# Binding the strand edge of the FMI-1 laminin G-like domain

A tyrosine on an exposed β-strand marks this site, with two prolines and several acidic residues nearby. The target is the laminin G-like domain of *Caenorhabditis elegans* cadherin EGF LAG seven-pass G-type receptor fmi-1.

Target: RGHSLFEEESFVLYQPSQVSVPFEVSFEFRTSRADMQVFALEFTQRSVHYNLEVDDGTLKYNIGDSEVELPAPEVTSKHWMNVVIKFEADSVATSINGIYSAEAKASISDMNLESLYFGIAPGTGHPSRFEGCIRNVLVDGRSISVKKKGKTRAGC

Starting 92-residue minibinder: MKKVELEVLESKEGYYVFRVGGLILEFKDGKVHIRHDKKKDKDKENKKERKLFRRVFKLLVKYLFENPDDIDIDYIIKKIEIEEGVELVLVQ

Backbone model:
């Protein structure tokens, strides 16, 4: 089950409850777009947030002041990319397809998960311009309900 | 022709570590762990080089997975040089 997101008008917002660091987020996406924001995550403490984007065909993520590139091949191939993000007190690790991984230092001990965003940037951040599909959004291995969504289509 | 430095930090059967610019690739057990140098630089002058380094890095990954049990670094270098039109300079 997935969501087709169309630039500017589509987004999906999830708001799980009672989740604190450490936790894991996973999802799948596919796209052919070389430049777009894929996913963002906010904590209730709002001192830092996680962003994952495609930048000239390369995945990269930011957590606070840390920026980490994940030059995995074939990001824009329209093949499903599996993303797993592990949030721990002193680090955030992002892995792609169980094969490619990178870690960033972070200070997020005891922070609480507020929201997951696809296709839209939180607060005053960059507009999210995700074009493609997402599916199988999990937090700690559990499916979570959509809190809010814009104009999307079912099916990928 | 552009020159791209390639550093081979480790070269053992089943365990390879390479550096291209600010990117470090650790290849072990069929997996790639990516590390960055201690300092990140978003300087305008580095943007073109970063894109080239990303492409070289992606090709290095491709050829490592092509024959993971029989890795020939000289062969991989030649393939990358042809595909990107660059000279890969081995540094120690």
């Amino acid at each position: 089950r997935g969501h087709s997101l169309f630039e500017e008008e589509s987004f999906v917002l999830y708001q799980p409850s009672q989740v604190s660091v450490p936790f894991e987020v996973s999802f799948e996406f596919r796209t052919s777009r070389a430049d777009m924001q894929v996913f963002a995550l906010e904590f209730t403490q709002r001192s830092v947030h996680y962003n994952l984007e495609v930048d000239d065909g390369t995945l990269k993520y930011n957590i606070g002041d840390s920026e980490v590139e994940l030059p995995a091949p074939e990001v824009t191939s329209k093949h499903w990319m599996n993303v797993v993000i592990k949030f721990e007190a002193d680090s955030v690790a992002t892995s792609i397809n169980g094969i490619y991984s990178a870690e960033a230092k972070a200070s997020i001990s005891d922070m609480n998960l507020e929201s997951l965003y696809f296709g839209i940037a939180p607060g005053t951040g960059h507009p999210s311009r995700f074009e493609g599909c997402i599916r199988n959004v999990l937090v700690d291995g559990r499916s979570i309900s959509v809190k809010k969504k814009g104009k999307t289509r079912a099916g990928c | 022709m552009k020159k791209v430095e390639l550093e081979v930090l480790e070269s053992k059967e089943g365990y390879y570590v390479f550096r291209v610019g600010g990117l470090i690739l650790e290849f072990k057990d069929g997996k790639v762990h990516i590390r960055h140098d201690k300092k990140k630089d978003k300087d305008k002058e580095n943007k073109k080089e970063r894109k080239l380094f990303r492409r070289v890095f992606k090709l290095l990954v491709k050829y490592l997975f092509e024959n993971p049990d029989d890795i020939d670094i000289d062969y991989i270098i030649k393939k990358i040089e042809i595909e990107e039109g660059v000279e890969l300079v081995l540094v120690q």

However plausible they look, the structures and binding effects here were computed, never measured.

The binder's fourth strand paired with target Ile99 and Ser101, while its helix lay across target Pro71, Pro73 and Tyr100. All substitutions were in the binder, and each mutant was compared with the baseline, the best design up to that point.

## The strand pair and the helix face

The first mutant was His36→Leu + Lys58→Arg. His36 had hydrogen-bonded to the target's Glu69 backbone, and Lys58 had touched target Gly57, Thr58 and Pro71. By the model's reckoning, it was a weaker binder than the baseline. Leu36 lost that hydrogen bond, while Arg58 formed a salt bridge with target Glu69 and left Pro71. Either shift could have been responsible.

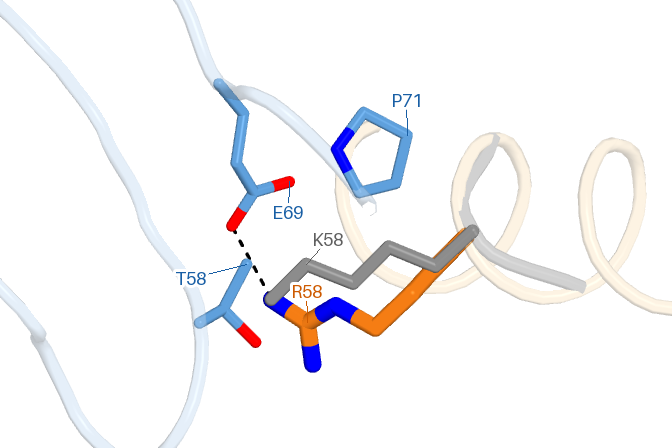
Lys58→Arg near target Thr58, Glu69 and Pro71, with the old binder laid onto the new pose (old side chain gray, new orange, target blue). The close-ups each come from a single predicted structure, whose polar contacts are dashed; only those that persist from model to model count as bonds in the text.

Val61→Ile + Phe65→Leu changed helix residues resting on target Pro73 and Tyr100, and on Ile99 and Tyr100, respectively. Our calculations indicated that the pair favored complex formation, so it became the baseline. Ile61 also reached target Pro71, and Leu65 kept the phenylalanine's partners. Aliphatic side chains may fit this greasy patch well.

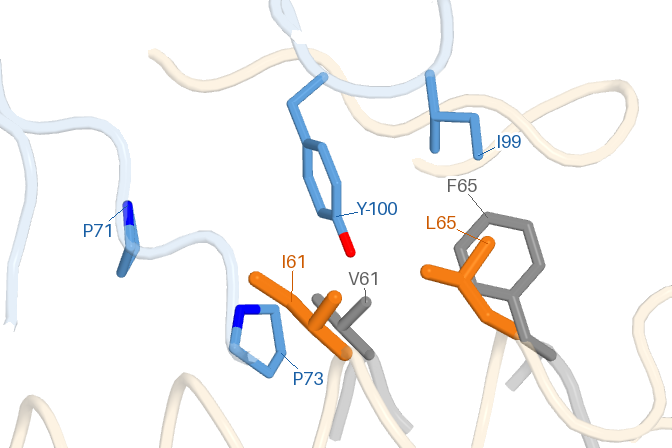
Val61→Ile + Phe65→Leu beside target Pro71, Pro73, Ile99 and Tyr100.

Leu23→Phe + Phe57→Lys replaced two residues touching target Pro71, with Leu23 also meeting Glu69. This sequence was predicted to bind far more loosely. Both positions left the proline, and Lys57 paired with target Glu69. The salt bridge probably could not repay the lost nonpolar cover.

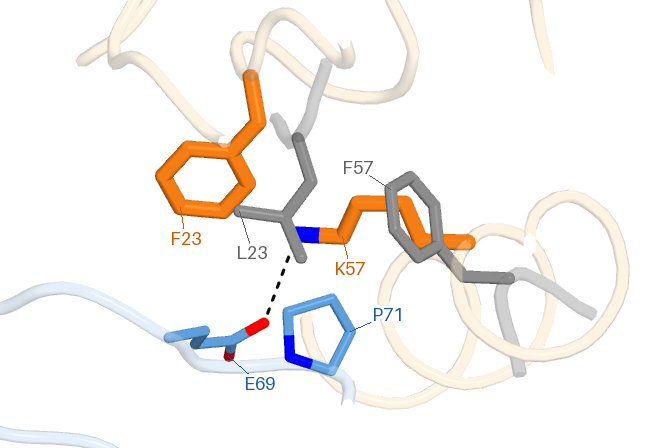
Leu23→Phe + Phe57→Lys near target Glu69 and Pro71.

Next came Ile34→Phe + Arg54→Asn. Ile34 had touched target Pro71 and paired with the Ser101 backbone, while Arg54 had a salt bridge to target Glu69. The model rated this a stronger binder, and both substitutions were kept. Phe34 preserved the pairing and spanned target Leu70, Pro71 and Tyr100, whereas Asn54 only grazed the surface. Fuller hydrophobic packing plausibly outweighed the lost salt bridge.

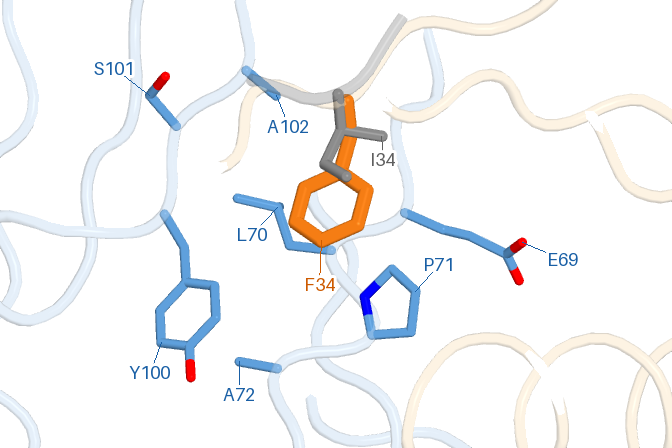
Ile34→Phe among target Leu70, Pro71, Tyr100 and Ser101.

## The rim and the paired strand

In His36→Lys + Asn54→Gln, the histidine had contacted target Val68 and the Glu69 backbone, and the asparagine had sat loosely near Thr58. The calculations indicated that this disfavored complex formation. Gln54 gained a hydrogen bond to target Thr58, but Lys36 merely brushed Glu67. As with leucine, losing the histidine's hydrogen bond was a likely cost.

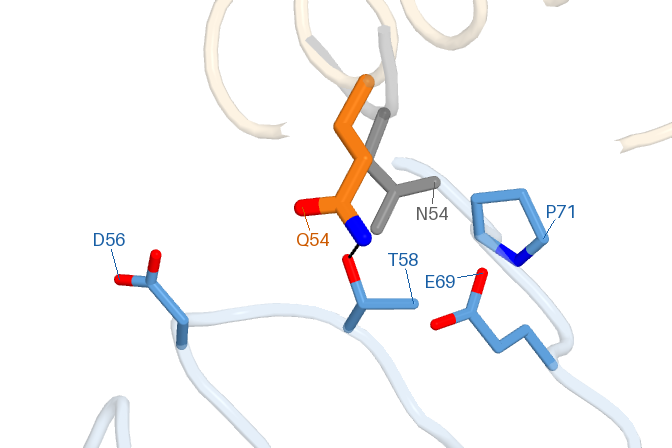
Asn54→Gln near target Asp56, Thr58, Glu69 and Pro71.

Lys31→Glu + Val32→Ile altered the start of the paired strand. Lys31 had hydrogen-bonded to the target's Gly98 backbone, and Val32 had paired with Ile99 and Ser101 while touching Tyr100. Predicted binding was much looser. Ile32 kept valine's contacts, but Glu31 lost the hydrogen bond, perhaps because a carboxylate cannot donate one to a backbone carbonyl.

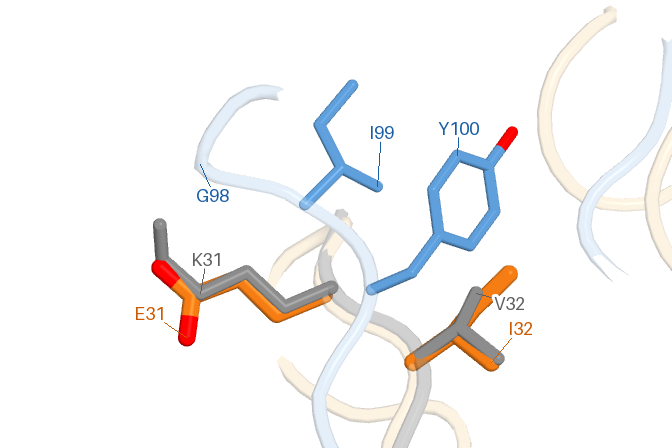
Lys31→Glu + Val32→Ile against target Gly98, Ile99 and Tyr100.

Phe34→His + Leu65→Phe changed the ring spanning target Leu70, Pro71 and Tyr100 and the leucine over Ile99 and Tyr100. The model judged it a far weaker binder. His34 hydrogen-bonded to the target's Glu69 backbone but left Leu70 and Tyr100, while Phe65 kept the same partners. A polar ring seemed a poor match here, although reverting position 65 may also have mattered.

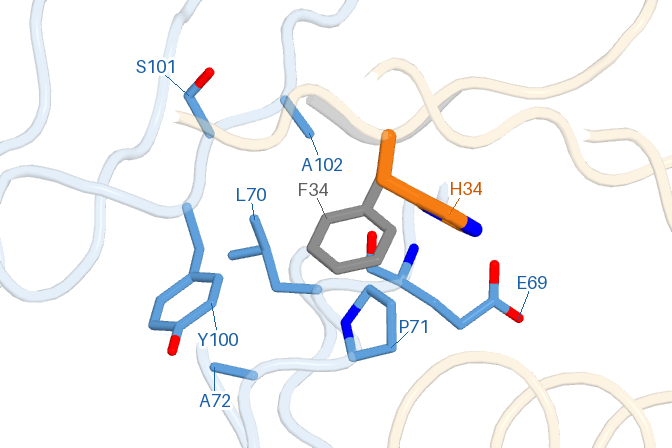
Phe34→His among target Glu69, Leu70, Pro71 and Tyr100.

Lys31→Leu + Lys47→His replaced the lysine bonded to target Gly98 and another that only skimmed Asp55. Complex formation was computed to be less favorable. Leu31 lost the hydrogen bond, and His47 found no lasting partner. Together with the glutamate result, this suggested that position 31 needs a donor.

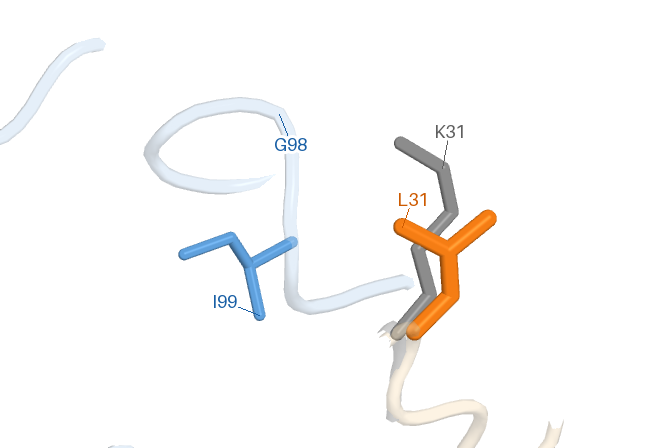
Lys31→Leu beside target Gly98 and Ile99.

## The helix along the proline and aspartate loops

Lys58→Arg + Ile61→Val revisited two helix positions. Lys58 had hydrogen-bonded to target Gly57 and Thr58 and touched both prolines, and Ile61 had lain against Pro73 and Tyr100. The sequence was predicted to bind more tightly and became the baseline.

Val61 retained isoleucine's contacts. Arg58 stretched along target Gly57, Pro71, Ala72 and Pro73, hydrogen-bonding to Thr58 and the Asp56 backbone. Nearby, binder Arg55 gained a salt bridge to target Asp56. In the first mutant, Arg58 had turned toward target Glu69 instead, so its value probably depended on its neighbors.

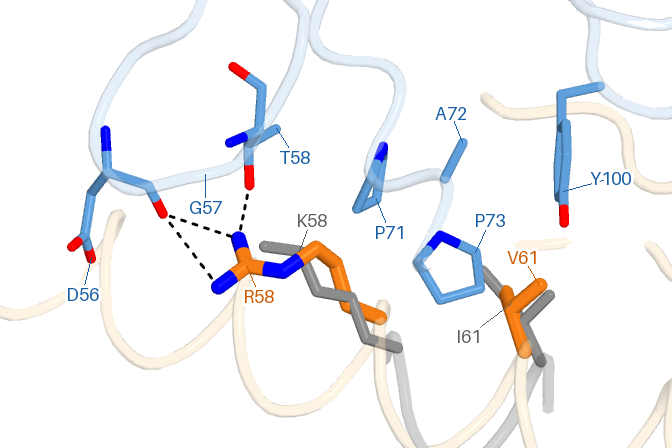
Lys58→Arg + Ile61→Val near target Asp56, Thr58, Pro71, Pro73 and Tyr100.

Lys51→Tyr + Lys62→Tyr replaced one lysine that paired with target Asp55 and touched Asp56, and another that rested on Pro73. By the model's estimate, this was a much weaker binder. No reliable pose emerged, so lost charge attraction and crowding by the rings remain guesses.

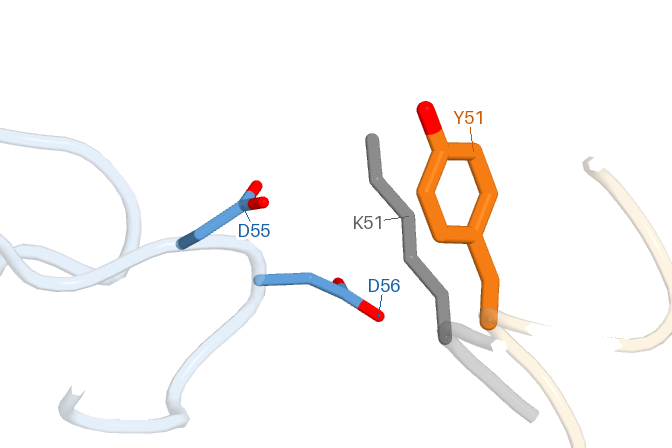
Lys51→Tyr near target Asp55 and Asp56, with the mutant laid onto the baseline's pose.

Phe34→Leu + Arg58→Ile changed the two residues that met target Pro71 from strand and helix. Our calculations indicated that this strongly disfavored the complex. Leu34 held target Leu70 and the backbone pairing but lost Pro71 and Tyr100. Ile58 touched the prolines without arginine's hydrogen bonds. Being hydrophobic was apparently not enough without the reach.

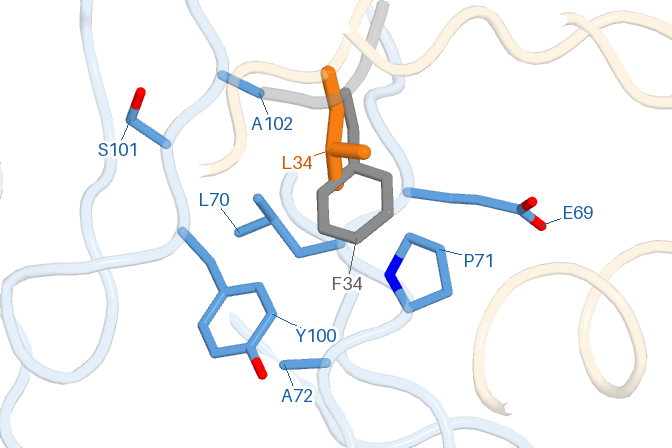
Phe34→Leu among target Leu70, Pro71, Tyr100 and Ser101.

Arg50→Leu + Leu65→Glu removed a salt bridge to target Glu69 and the leucine covering Ile99 and Tyr100. The sequence was expected to bind far more loosely, and the model could not place it with confidence. A carboxylate against a nonpolar patch would be costly, as might losing a positive charge facing an acidic surface.

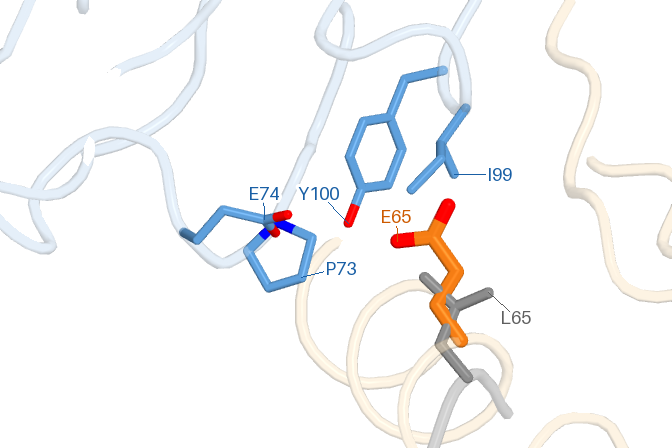
Leu65→Glu near target Pro73, Glu74, Ile99 and Tyr100, with the mutant laid onto the baseline's pose.

## The backbone and the Ser101 edge

His36→Pro + Val61→Pro replaced a hydrogen-bond partner of target Glu69 and the valine against Pro73 and Tyr100. The model ranked it a far weaker binder. Pro36 made no stable contact, and both Pro61 and binder Arg58 lost target Pro73. Proline lacks an amide hydrogen and may have distorted the strand, the helix or both.

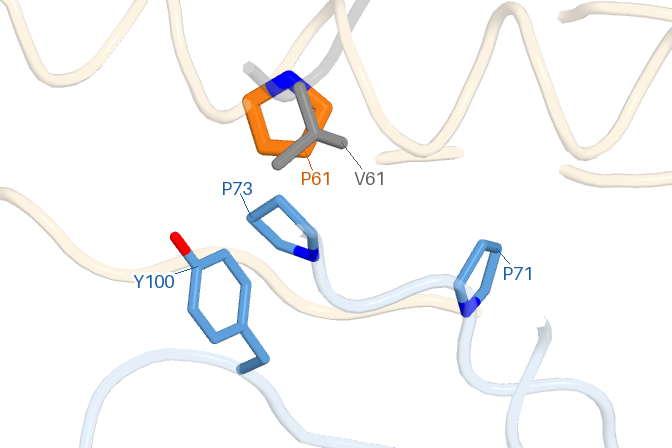
Val61→Pro near target Pro71, Pro73 and Tyr100.

In His33→Arg + Phe34→Gly, the histidine had hydrogen-bonded to target Ser101 and touched Ala102, and the phenylalanine had covered Leu70, Pro71 and Tyr100. Complex formation was computed to be strongly disfavored, and no trustworthy pose was found. Glycine would remove the ring's packing and loosen the strand, though arginine's share is unknown.

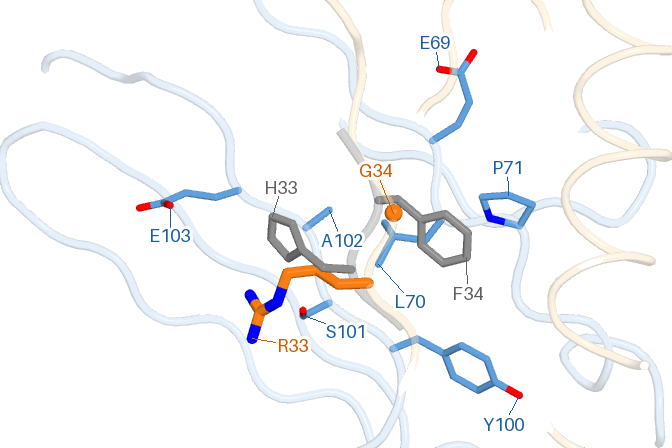
His33→Arg + Phe34→Gly near target Leu70, Pro71, Tyr100, Ser101 and Ala102, with the mutant laid onto the baseline's pose.

Leu23→Lys + His33→Asn changed a leucine now only grazing target Glu69 and the histidine beside Ser101 and Ala102. This sequence was predicted to bind more loosely. Lys23 gained a salt bridge to target Glu69, and Asn33 kept the Ser101 hydrogen bonds but lost Ala102. That lost packing, or a charge disturbing the binder's own core, could explain it.

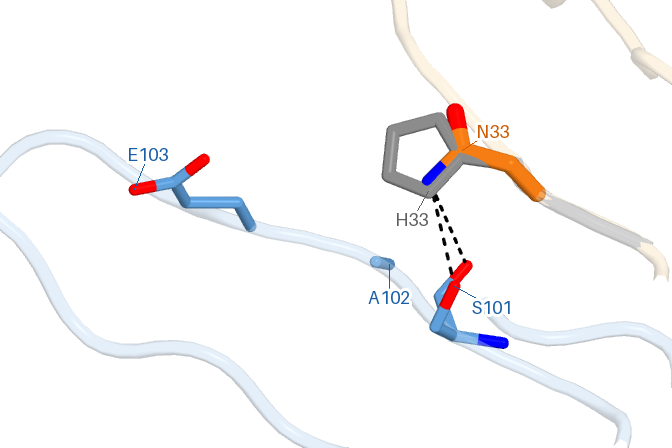
His33→Asn beside target Ser101, Ala102 and Glu103.

## What this site asks of a binder

The best design carried Ile34→Phe + Arg54→Asn + Lys58→Arg + Phe65→Leu, with position 61 back to valine. It was predicted to bind far better than the start, with a confidently modelled interface.

Final design: MKKVELEVLESKEGYYVFRVGGLILEFKDGKVHFRHDKKKDKDKENKKERKLFNRVFRLLVKYLLENPDDIDIDYIIKKIEIEEGVELVLVQ

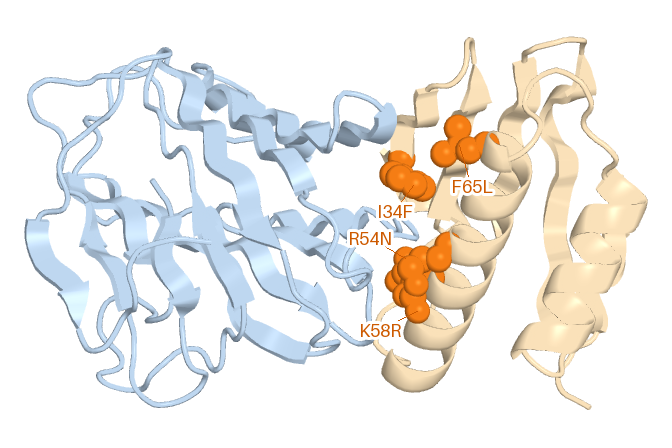
The final complex, with the target pale blue, the binder pale orange and side chains that differ from the start as orange spheres.

Since substitutions always came in pairs, individual preferences are inferences. The predictions favor a strand paired with target Ile99 and Ser101 through binder positions 32 and 34, with a large nonpolar ring at 34 spanning target Leu70, Pro71 and Tyr100. On the helix, they favor Phe57, valine or isoleucine at 61, and Leu65 to cover the target's prolines, Ile99 and Tyr100.

Around that core, they favor binder Lys31 donating to target Gly98, His33 against Ser101 and Ala102, and His36 bonded to Glu69. Binder Arg58 suits the space between the target's loops, and positive residues at binder positions 50, 51 and 55 complement target Glu69, Asp55 and Asp56.

They argue against polar or smaller residues at binder position 34, acids at 31 or 65, prolines in the contacting strand or helix, and trading nonpolar packing for another salt bridge to target Glu69.